Reading the interface between a minibinder and SigR

The target is the ECF RNA polymerase sigma factor SigR from Rhodobacterales: MSRFQTQLKDSLPHLWRYAYSLTRDSYRADDLVQDCVERALRKKSQWDSTRGLKPWLMTILLNLFRDRYRAQVAEVAFVEDYVGGAEDTRWEDRAKLREVVQRLHSLPEGQRQALQLVAFGGLSYAEVSDVLGVPIGTVLSRVARARASLSEVREHRKPELRSVK

The starting design is a minibinder of 81 residues: MEEPEDFSISEFVEFFLENIFVPGITRAALLFLFYLDKGLGKGKSASEIFREAVEELDEEERKEFEEMIRRLNEWLRRRRR

Co-folded model of the target and the binder:
């Protein structure tokens, strides 16, 4: 198996997780991953093989997502809400989990994108900087703000700053 | 790998909001949240979801998951007191 084929295969779980984090729909995620792989194979000679394949794939995937969904966000929301499987889980517990997921999706776009690429794309902060086209300091601040917004501790900021270390 | 002790979804959500952004476990906590959200909608138990998630992790992710589960189990024990 070639180096490209090996790295592509190793990237598929992250690619799918990231696609699902963007679409919140398994069918849309499968379609995006398939299209991303097809485009990567066609443009294989454009890949800078001195750099990791995964960030290049995430760039392709993000661009495909933006092109496909920049005007049609509402369609995805309806599909997710009505995939109701078994009723084994209590409504209250699922509502609490869904509220946290909603908070993730309500983050400012830059913060959400940085967090999703790190968490689901499996990228380093430097690789996220390359994918999003922003300085690494901006990636760091976006991740930190996202963590603060999601944490209950954010509202109880401690006044004892810089007990520094 | 250590398995999670019995927990409710409400308990995991509280753990996530209080502890998830401790350095070293951020990705694991977001990944487990992701797998729980996906699997609960399909009627799977938390145990089934955990086992499926572990099968899909690379070595770094598995180490982070292990640390997250250790912290979750400690957090659960403290709440029982």
């Amino acid at each position: 198996m070639s180096r490209f084929q090996t790295q592509l295969k190793d990237s598929l779980p992250h690619l799918w997780r990231y696609a699902y984090s963007l679409t919140r729909d398994s069918y849309r995620a499968d379609d995006l991953v398939q299209d991303c792989v097809e485009r990567a194979l066609r443009k294989k000679s454009q890949w800078d093989s001195t750099r990791g394949l995964k960030p290049w794939l995430m760039t392709i995937l993000l661009n495909l997502f933006r092109d496909r969904y920049r005007a049609q966000v509402a369609e995805v929301a309806f599909v997710e809400d009505y995939v109701g499987g078994a009723e084994d889980t209590r409504w209250e517990d699922r509502a609490k989990l869904r509220e946290v997921v909603q908070r993730l999706h309500s983050l400012p776009e830059g913060q959400r994108q940085a967090l999703q690429l790190v968490a689901f794309g499996g990228l380093s902060y430097a690789e996220v900087s390359d994918v999003l086209g922003v300085p690494i300091g901006t990636v760091l601040s976006r991740v930190a703000r996202a963590r603060a917004s999601l944490s209950e501790v954010r509202e109880h900021r401690k006044p004892e700053l810089r007990s520094v270390k | 790998m250590e398995e999670p002790e019995d927990f409710s979804i409400s308990e995991f959500v509280e753990f996530f909001l209080e502890n998830i952004f401790v350095p070293g476990i951020t990705r694991a906590a977001l990944l487990f949240l992701f797998y729980l959200d996906k699997g609960l909608g399909k009627g799977k138990s938390a145990s089934e979801i955990f086992r499926e998630a572990v099968e899909e992790l690379d070595e770094e992710e598995r180490k982070e998951f292990e640390e997250m589960i250790r912290r979750l189990n400690e957090w659960l024990r403290r709440r029982r007191r």

The site is mostly helical. The binder's first two helices lie against a nonpolar surface of the target that includes L97, V100, V101, L115 and A119. Around it sit the target's D93 and K96, its R147 and S151, and a stretch containing H14, W16, R17 and Y20. All structures and binding effects here are computed, and none is measured. Each round edits the running best, which at first is the starting design.

We begin in the binder's first helix, where F16 rests on the target's V100. Is predicted binding preserved, improved or reduced by F16D? Reduced. The aspartate forms a salt bridge with the target's R147, but the pose shifts: binder S10 loses its hydrogen bond to D93, and binder V13 and L33 come away from L97 and V100, respectively. The new charge pair probably cannot repay the lost nonpolar packing.

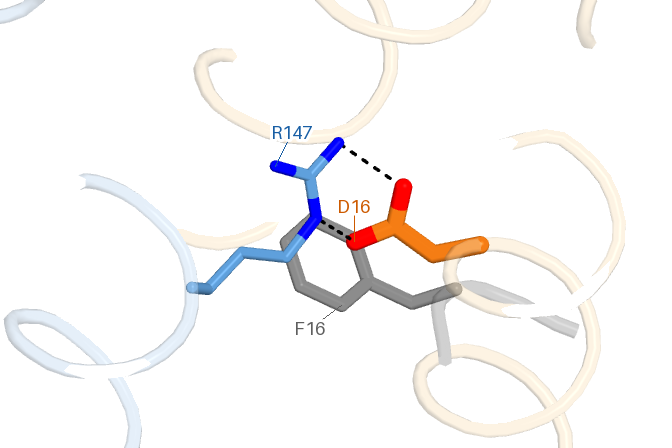
F16D near target R147, with the old binder laid onto the new pose; close-ups show the old side chain in gray, the new one in orange and target residues in blue. Throughout, dashed lines are the polar contacts of just the one model drawn; the text follows the consensus of the predictions, so the two can differ.

In the second helix, binder L33 sits against the target's L97 and V100, while L36 only grazes L97. Does modelled binding survive L33F with L36I intact? No, it weakens. F33 reaches V101 as well, but I36 has no steady contact and binder D37 loses its own contact with V101. The ring may crowd its neighbors, though we cannot separate the two edits.

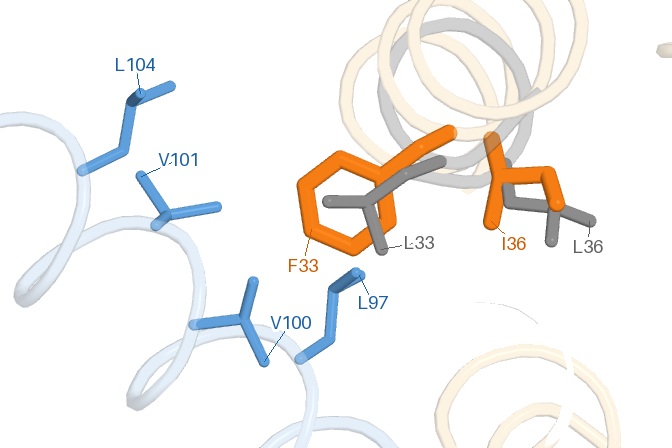
L33F and L36I with target L97, V100, V101 and L104.

Binder E18, in the first helix, has no lasting contact with the target. Is E18D deleterious to predicted binding? No, it is neutral. D18 forms a salt bridge with the target's R154, and binder E14 forms one with R157. Such pairs may be too exposed to water to add much, and the starting design remains the running best.

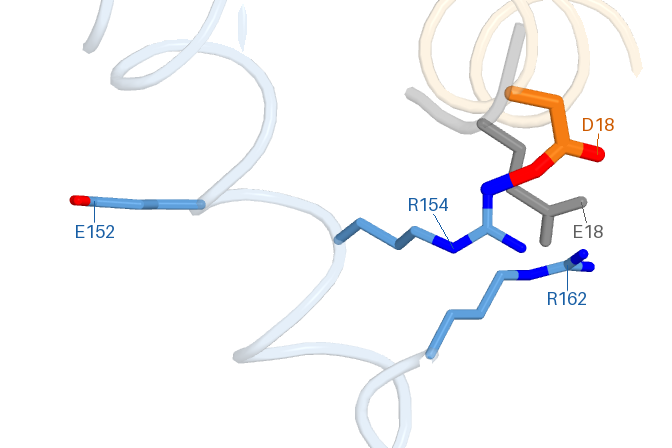
E18D with target E152, R154 and R162.

Binder F34, in the second helix, lies against the target's W16, R17, Y20 and F120. Binder E61, in the fourth, hydrogen-bonds to the target's H14, rests against it and forms a salt bridge with R17. What would you expect F34M with E61D to do to binding? Probably nothing, by the prediction. M34 keeps its partners except W16, and D61 keeps both polar links. Each replacement seems to preserve the essential chemistry, nonpolar at 34 and acidic at 61.

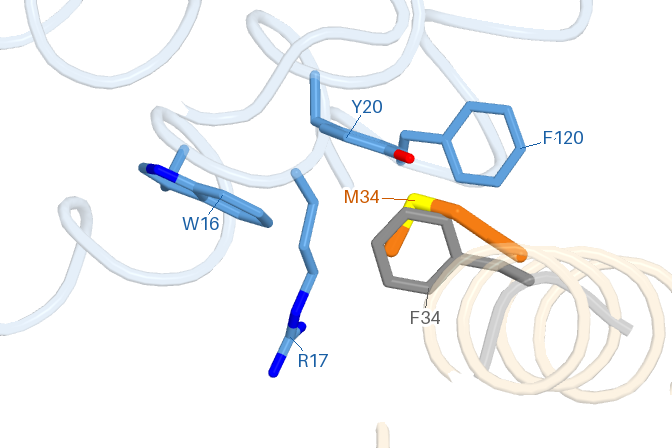
F34M with target W16, R17, Y20 and F120.

Return to binder F16 and its contact with the target's V100. If the binder carried F16N, would predicted binding get stronger? No, it would weaken instead. The model cannot place this variant with confidence, so there are no new contacts to read. Since both aspartate and uncharged asparagine do worse, the likely problem is giving up a large nonpolar side chain.

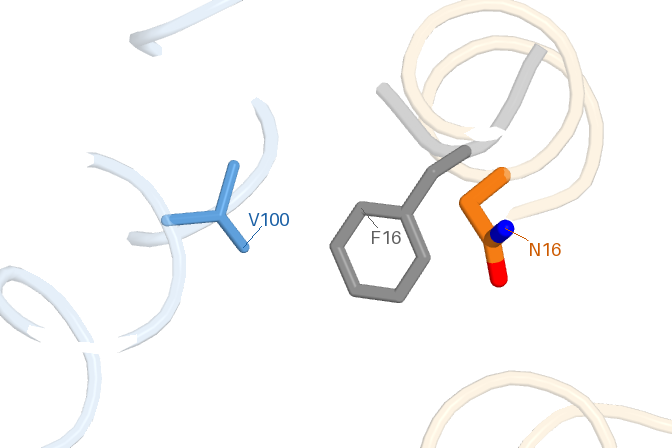
F16N with target V100.

Next door, binder L17 brushes the target's V100, R103, L150 and S151. Is L17F worth synthesizing if our goal is tighter binding? Probably not; predicted binding looks unchanged. The ring settles against V100 and R154, and binder D37 gains a salt bridge with the target's R24. Extra bulk appears to be accommodated here without being rewarded.

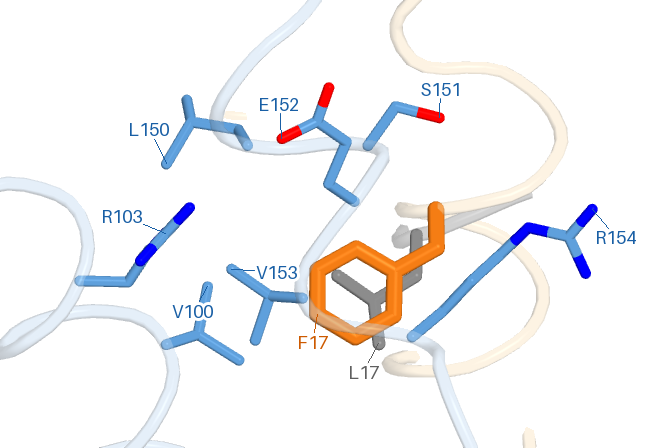
L17F with target V100, R154 and their neighbors.

Binder L30, in the second helix, nestles against the target's L115 and A119, and E61 holds H14 and R17. After L30F with E61D, is modelled binding preserved, improved or reduced? Reduced. D61 keeps its polar links and F30 adds contact with L150, but binder F21 loses its backbone hydrogen bond to R147 and binder L33 leaves V100. E61D was tolerated in an earlier pairing, so suspicion falls on the bulkier ring at 30, although no round tests it alone.

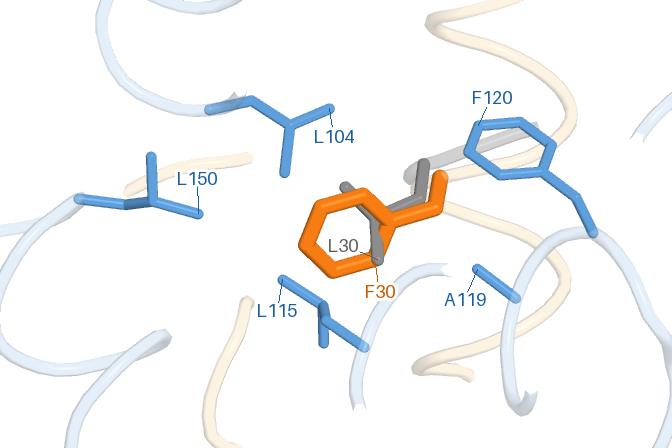
L30F with target L104, L115, A119, F120 and L150.

Consider binder L33 again, against the target's L97 and V100. Does predicted binding survive L33Y intact? No, it weakens greatly. No reliable pose emerges to explain why. Tyrosine plausibly brings too much bulk, along with a hydroxyl group, to a nonpolar surface. The earlier pair containing L33F also did worse, which fits a preference for leucine's size.

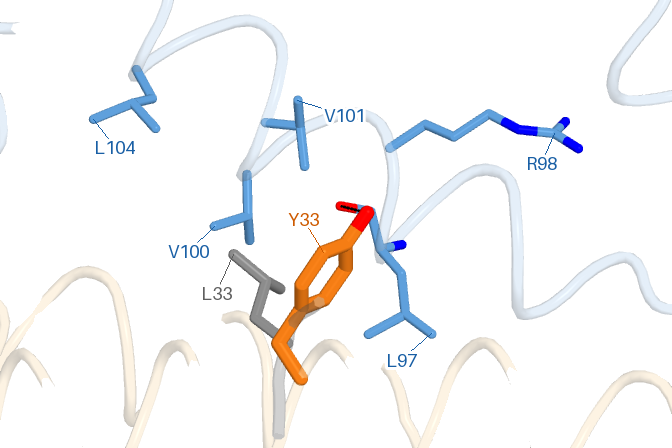
L33Y with target L97, R98, V100, V101 and L104.

Binder V13, in the first helix, also touches the target's L97 and V100, while E61 links to H14 and R17. Is V13I with E61H deleterious to computed binding? Yes, deleterious. I13 keeps the same partners, but H61 only skims H14, R17 and A119, and binder F34 loses contact with R17. The missing salt bridge and hydrogen bond are the likelier cause, though V13I may contribute.

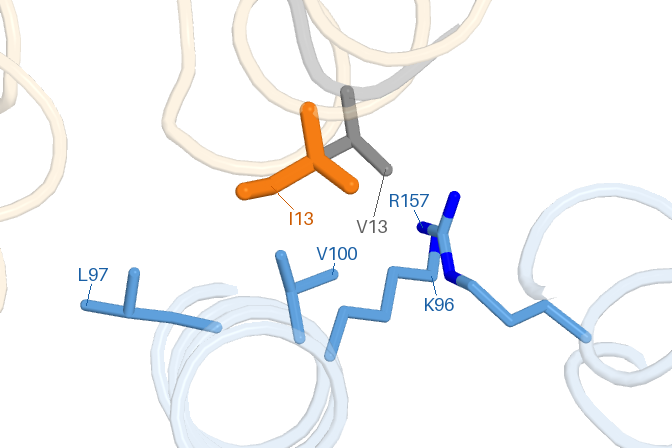
V13I with target K96, L97, V100 and R157.

In the loop between the first two helices, binder F21 leans on the target's R147 and S151, and a backbone hydrogen bond joins it to R147. What would you expect F21E to do? Probably strengthen binding, and the predicted gain is large. E21 keeps those contacts and adds a hydrogen bond to S151, while binder E18 comes to rest on R154. This polar, arginine-bearing patch probably suits an acid better than an aromatic ring, even though no salt bridge appears. F21E is carried forward in the new running best.

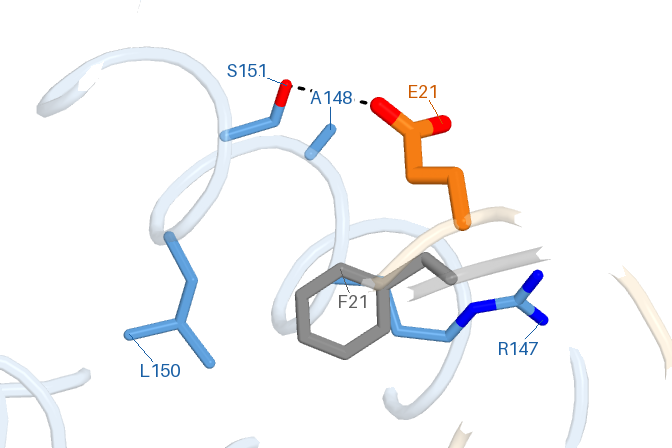
F21E with target R147, A148, L150 and S151.

Binder S10, early in the first helix, hydrogen-bonds to the target's D93. With S10N, would modelled binding get stronger? No, it would stay about the same. N10 trades that bond for contact with K96, and binder T26 gains a hydrogen bond to R147. The serine's bond appears to be replaceable.

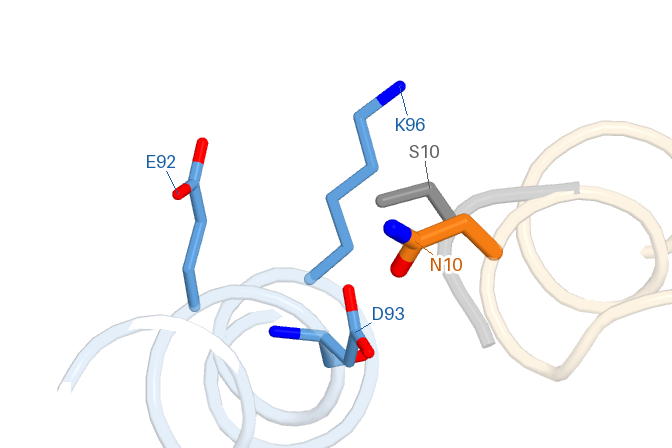
S10N with target E92, D93 and K96.

Now take binder E61 alone, with its hydrogen bond to the target's H14 and its salt bridge to R17. Is E61A worth synthesizing for tighter binding? No, it is predicted to bind far worse. Alanine scarcely reaches R17, and binder F34 loses R17 while gaining S21. This round isolates position 61, and the comparison with aspartate and histidine suggests that the acidic group is what matters.

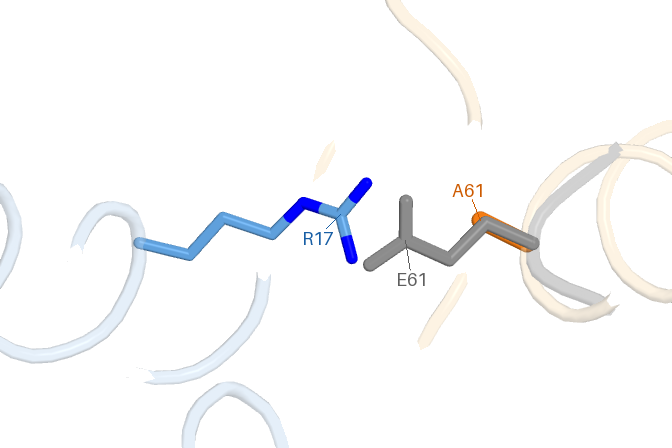
E61A with target R17, the old binder laid onto the new pose.

Back at binder S10, the partner is still the target's D93. Is predicted binding preserved, improved or reduced following S10Q? Preserved. Q10 lies against K96 and hydrogen-bonds to it. Binder D37 gains a salt bridge with R94, while E18 leaves R154. As with asparagine, one polar arrangement seems about as good as another, so serine stays.

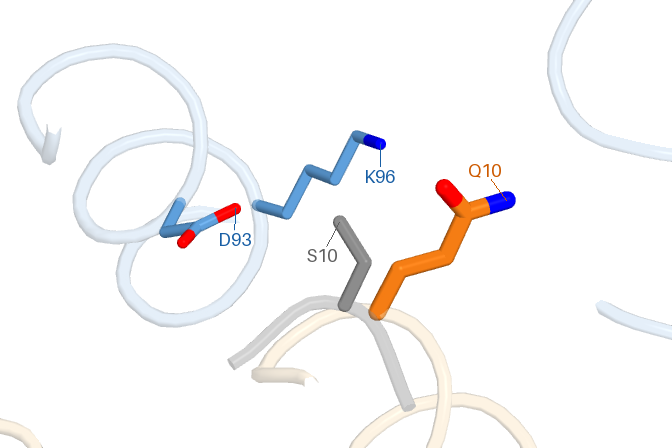
S10Q with target D93 and K96.

Binder T26, in the second helix, touches the target's R147, while R71, in the fourth, has no steady partner on the target. Does modelled binding survive T26D with R71E intact? Yes, and it improves. D26 stays against R147 and forms a salt bridge with it, and E71 remains out of contact. Binder D58 gains a hydrogen bond to H14, while E21 loses its bond to S151 and E56 its backbone bond to R17. The salt bridge is an attractive explanation, since unlike the one from D16 it costs no large nonpolar side chain. Still, neither edit is tested alone, and both enter the running best.

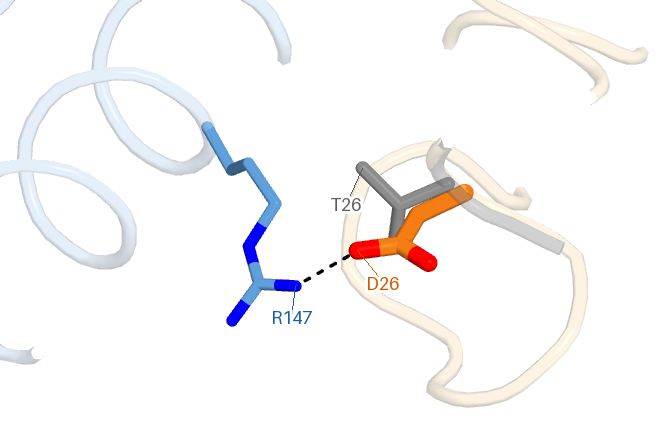
T26D with target R147.

Binder I9, in the first helix, lies against the target's D93 and L97. Is I9R deleterious to predicted binding? Yes, deleterious. R9 still touches D93 but forms no salt bridge, and it gives up L97. Despite some contacts gained elsewhere, covering that leucine probably matters more than bringing a positive charge near the aspartate.

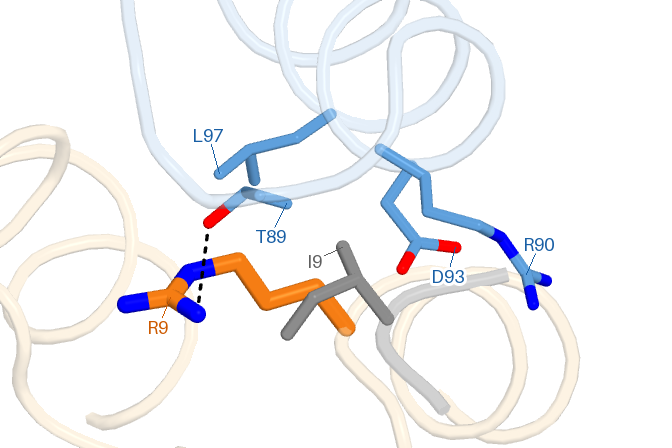
I9R with target T89, R90, D93 and L97.

Binder R79, near the end of the fourth helix, makes no persistent contact with the target. What would you expect R79S to do? Probably nothing, and predicted binding is indeed about the same. Serine makes no steady contact either, so this position seems to lie outside the working interface.

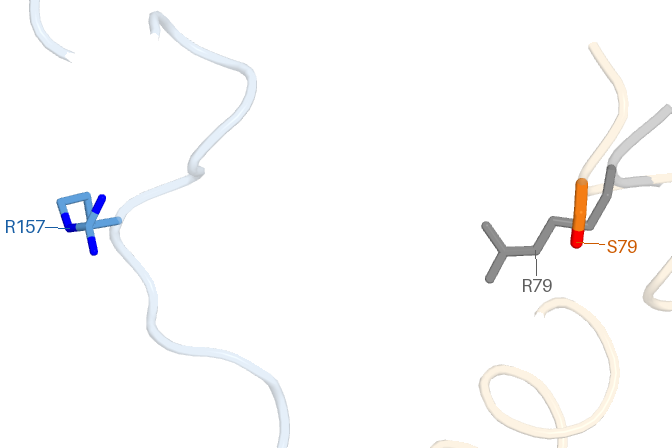
R79S with target R157.

Binder A28, in the second helix, likewise has no steady contact with the target. If the binder carried A28G, would modelled binding get stronger? Yes, it would. Glycine has no target partner either, but its neighbor R27 gains a hydrogen bond to the backbone of the target's A119, while also coming close to the like-charged target R17. Binder E21 gains contact with S151. Removing the methyl group may let the helix settle differently, though the contacts do not establish the cause. A28G joins the running best.

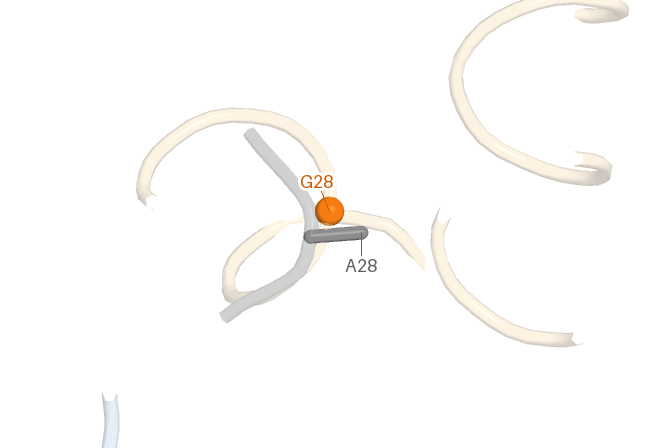
A28G, with no target residue close enough to be drawn.

In this running best, binder L17 rests on the target's V153 and R154. Is L17R worth synthesizing for tighter binding? Probably not; predicted binding looks unchanged. The new arginine touches S151 and hydrogen-bonds to the backbone of E152, but it also approaches the target's positive R103. Gains and costs may cancel. Together with L17F, this suggests a tolerant position, and the edit is not kept.

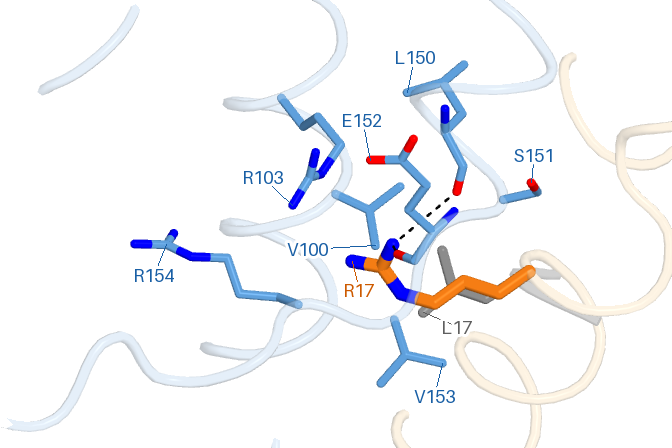
L17R with target R103, S151, E152 and their neighbors.

The best design overall carries F21E, T26D, A28G and R71E. It is predicted to bind far better than the start, and its modelled interface is confident.

Its sequence is: MEEPEDFSISEFVEFFLENIEVPGIDRGALLFLFYLDKGLGKGKSASEIFREAVEELDEEERKEFEEMIRELNEWLRRRRR

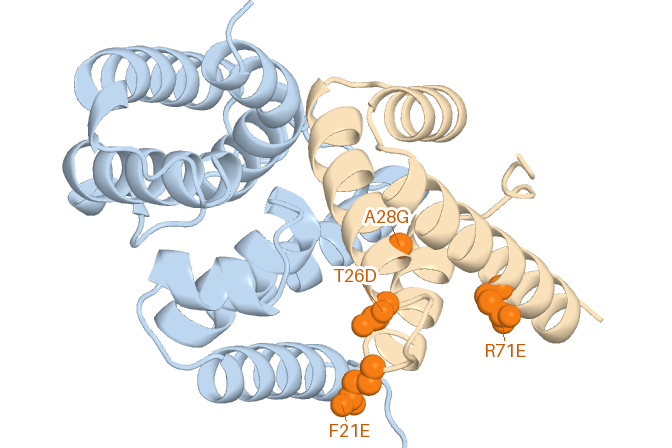
The whole final complex, with the target in pale blue, the binder in pale orange and the side chains that differ from the start as orange spheres.

So what does this target want from a binder? The predictions favor nonpolar side chains over the target's L97, V100, V101, L115 and A119, supplied by binder I9, V13, F16, L30 and L33. They argue against polar replacements at 9 and 16, against tyrosine at 33 and, less certainly, against phenylalanine at 30 or 33. Binder 34 lies against the target's R17, Y20 and F120, where methionine appears to serve as well as phenylalanine, at least alongside E61D.

Around that core, the predictions favor well-placed acids: glutamate at binder 61 for the target's H14 and R17, glutamate at 21 beside R147 and S151, and probably aspartate at 26 for R147, which was tested only with R71E. They also favor glycine at 28, for reasons that remain unclear, while binder positions 10, 17, 18 and 79 tolerate the replacements tried. Above all, they warn against removing the acid at 61 or giving up nonpolar packing to gain a salt bridge.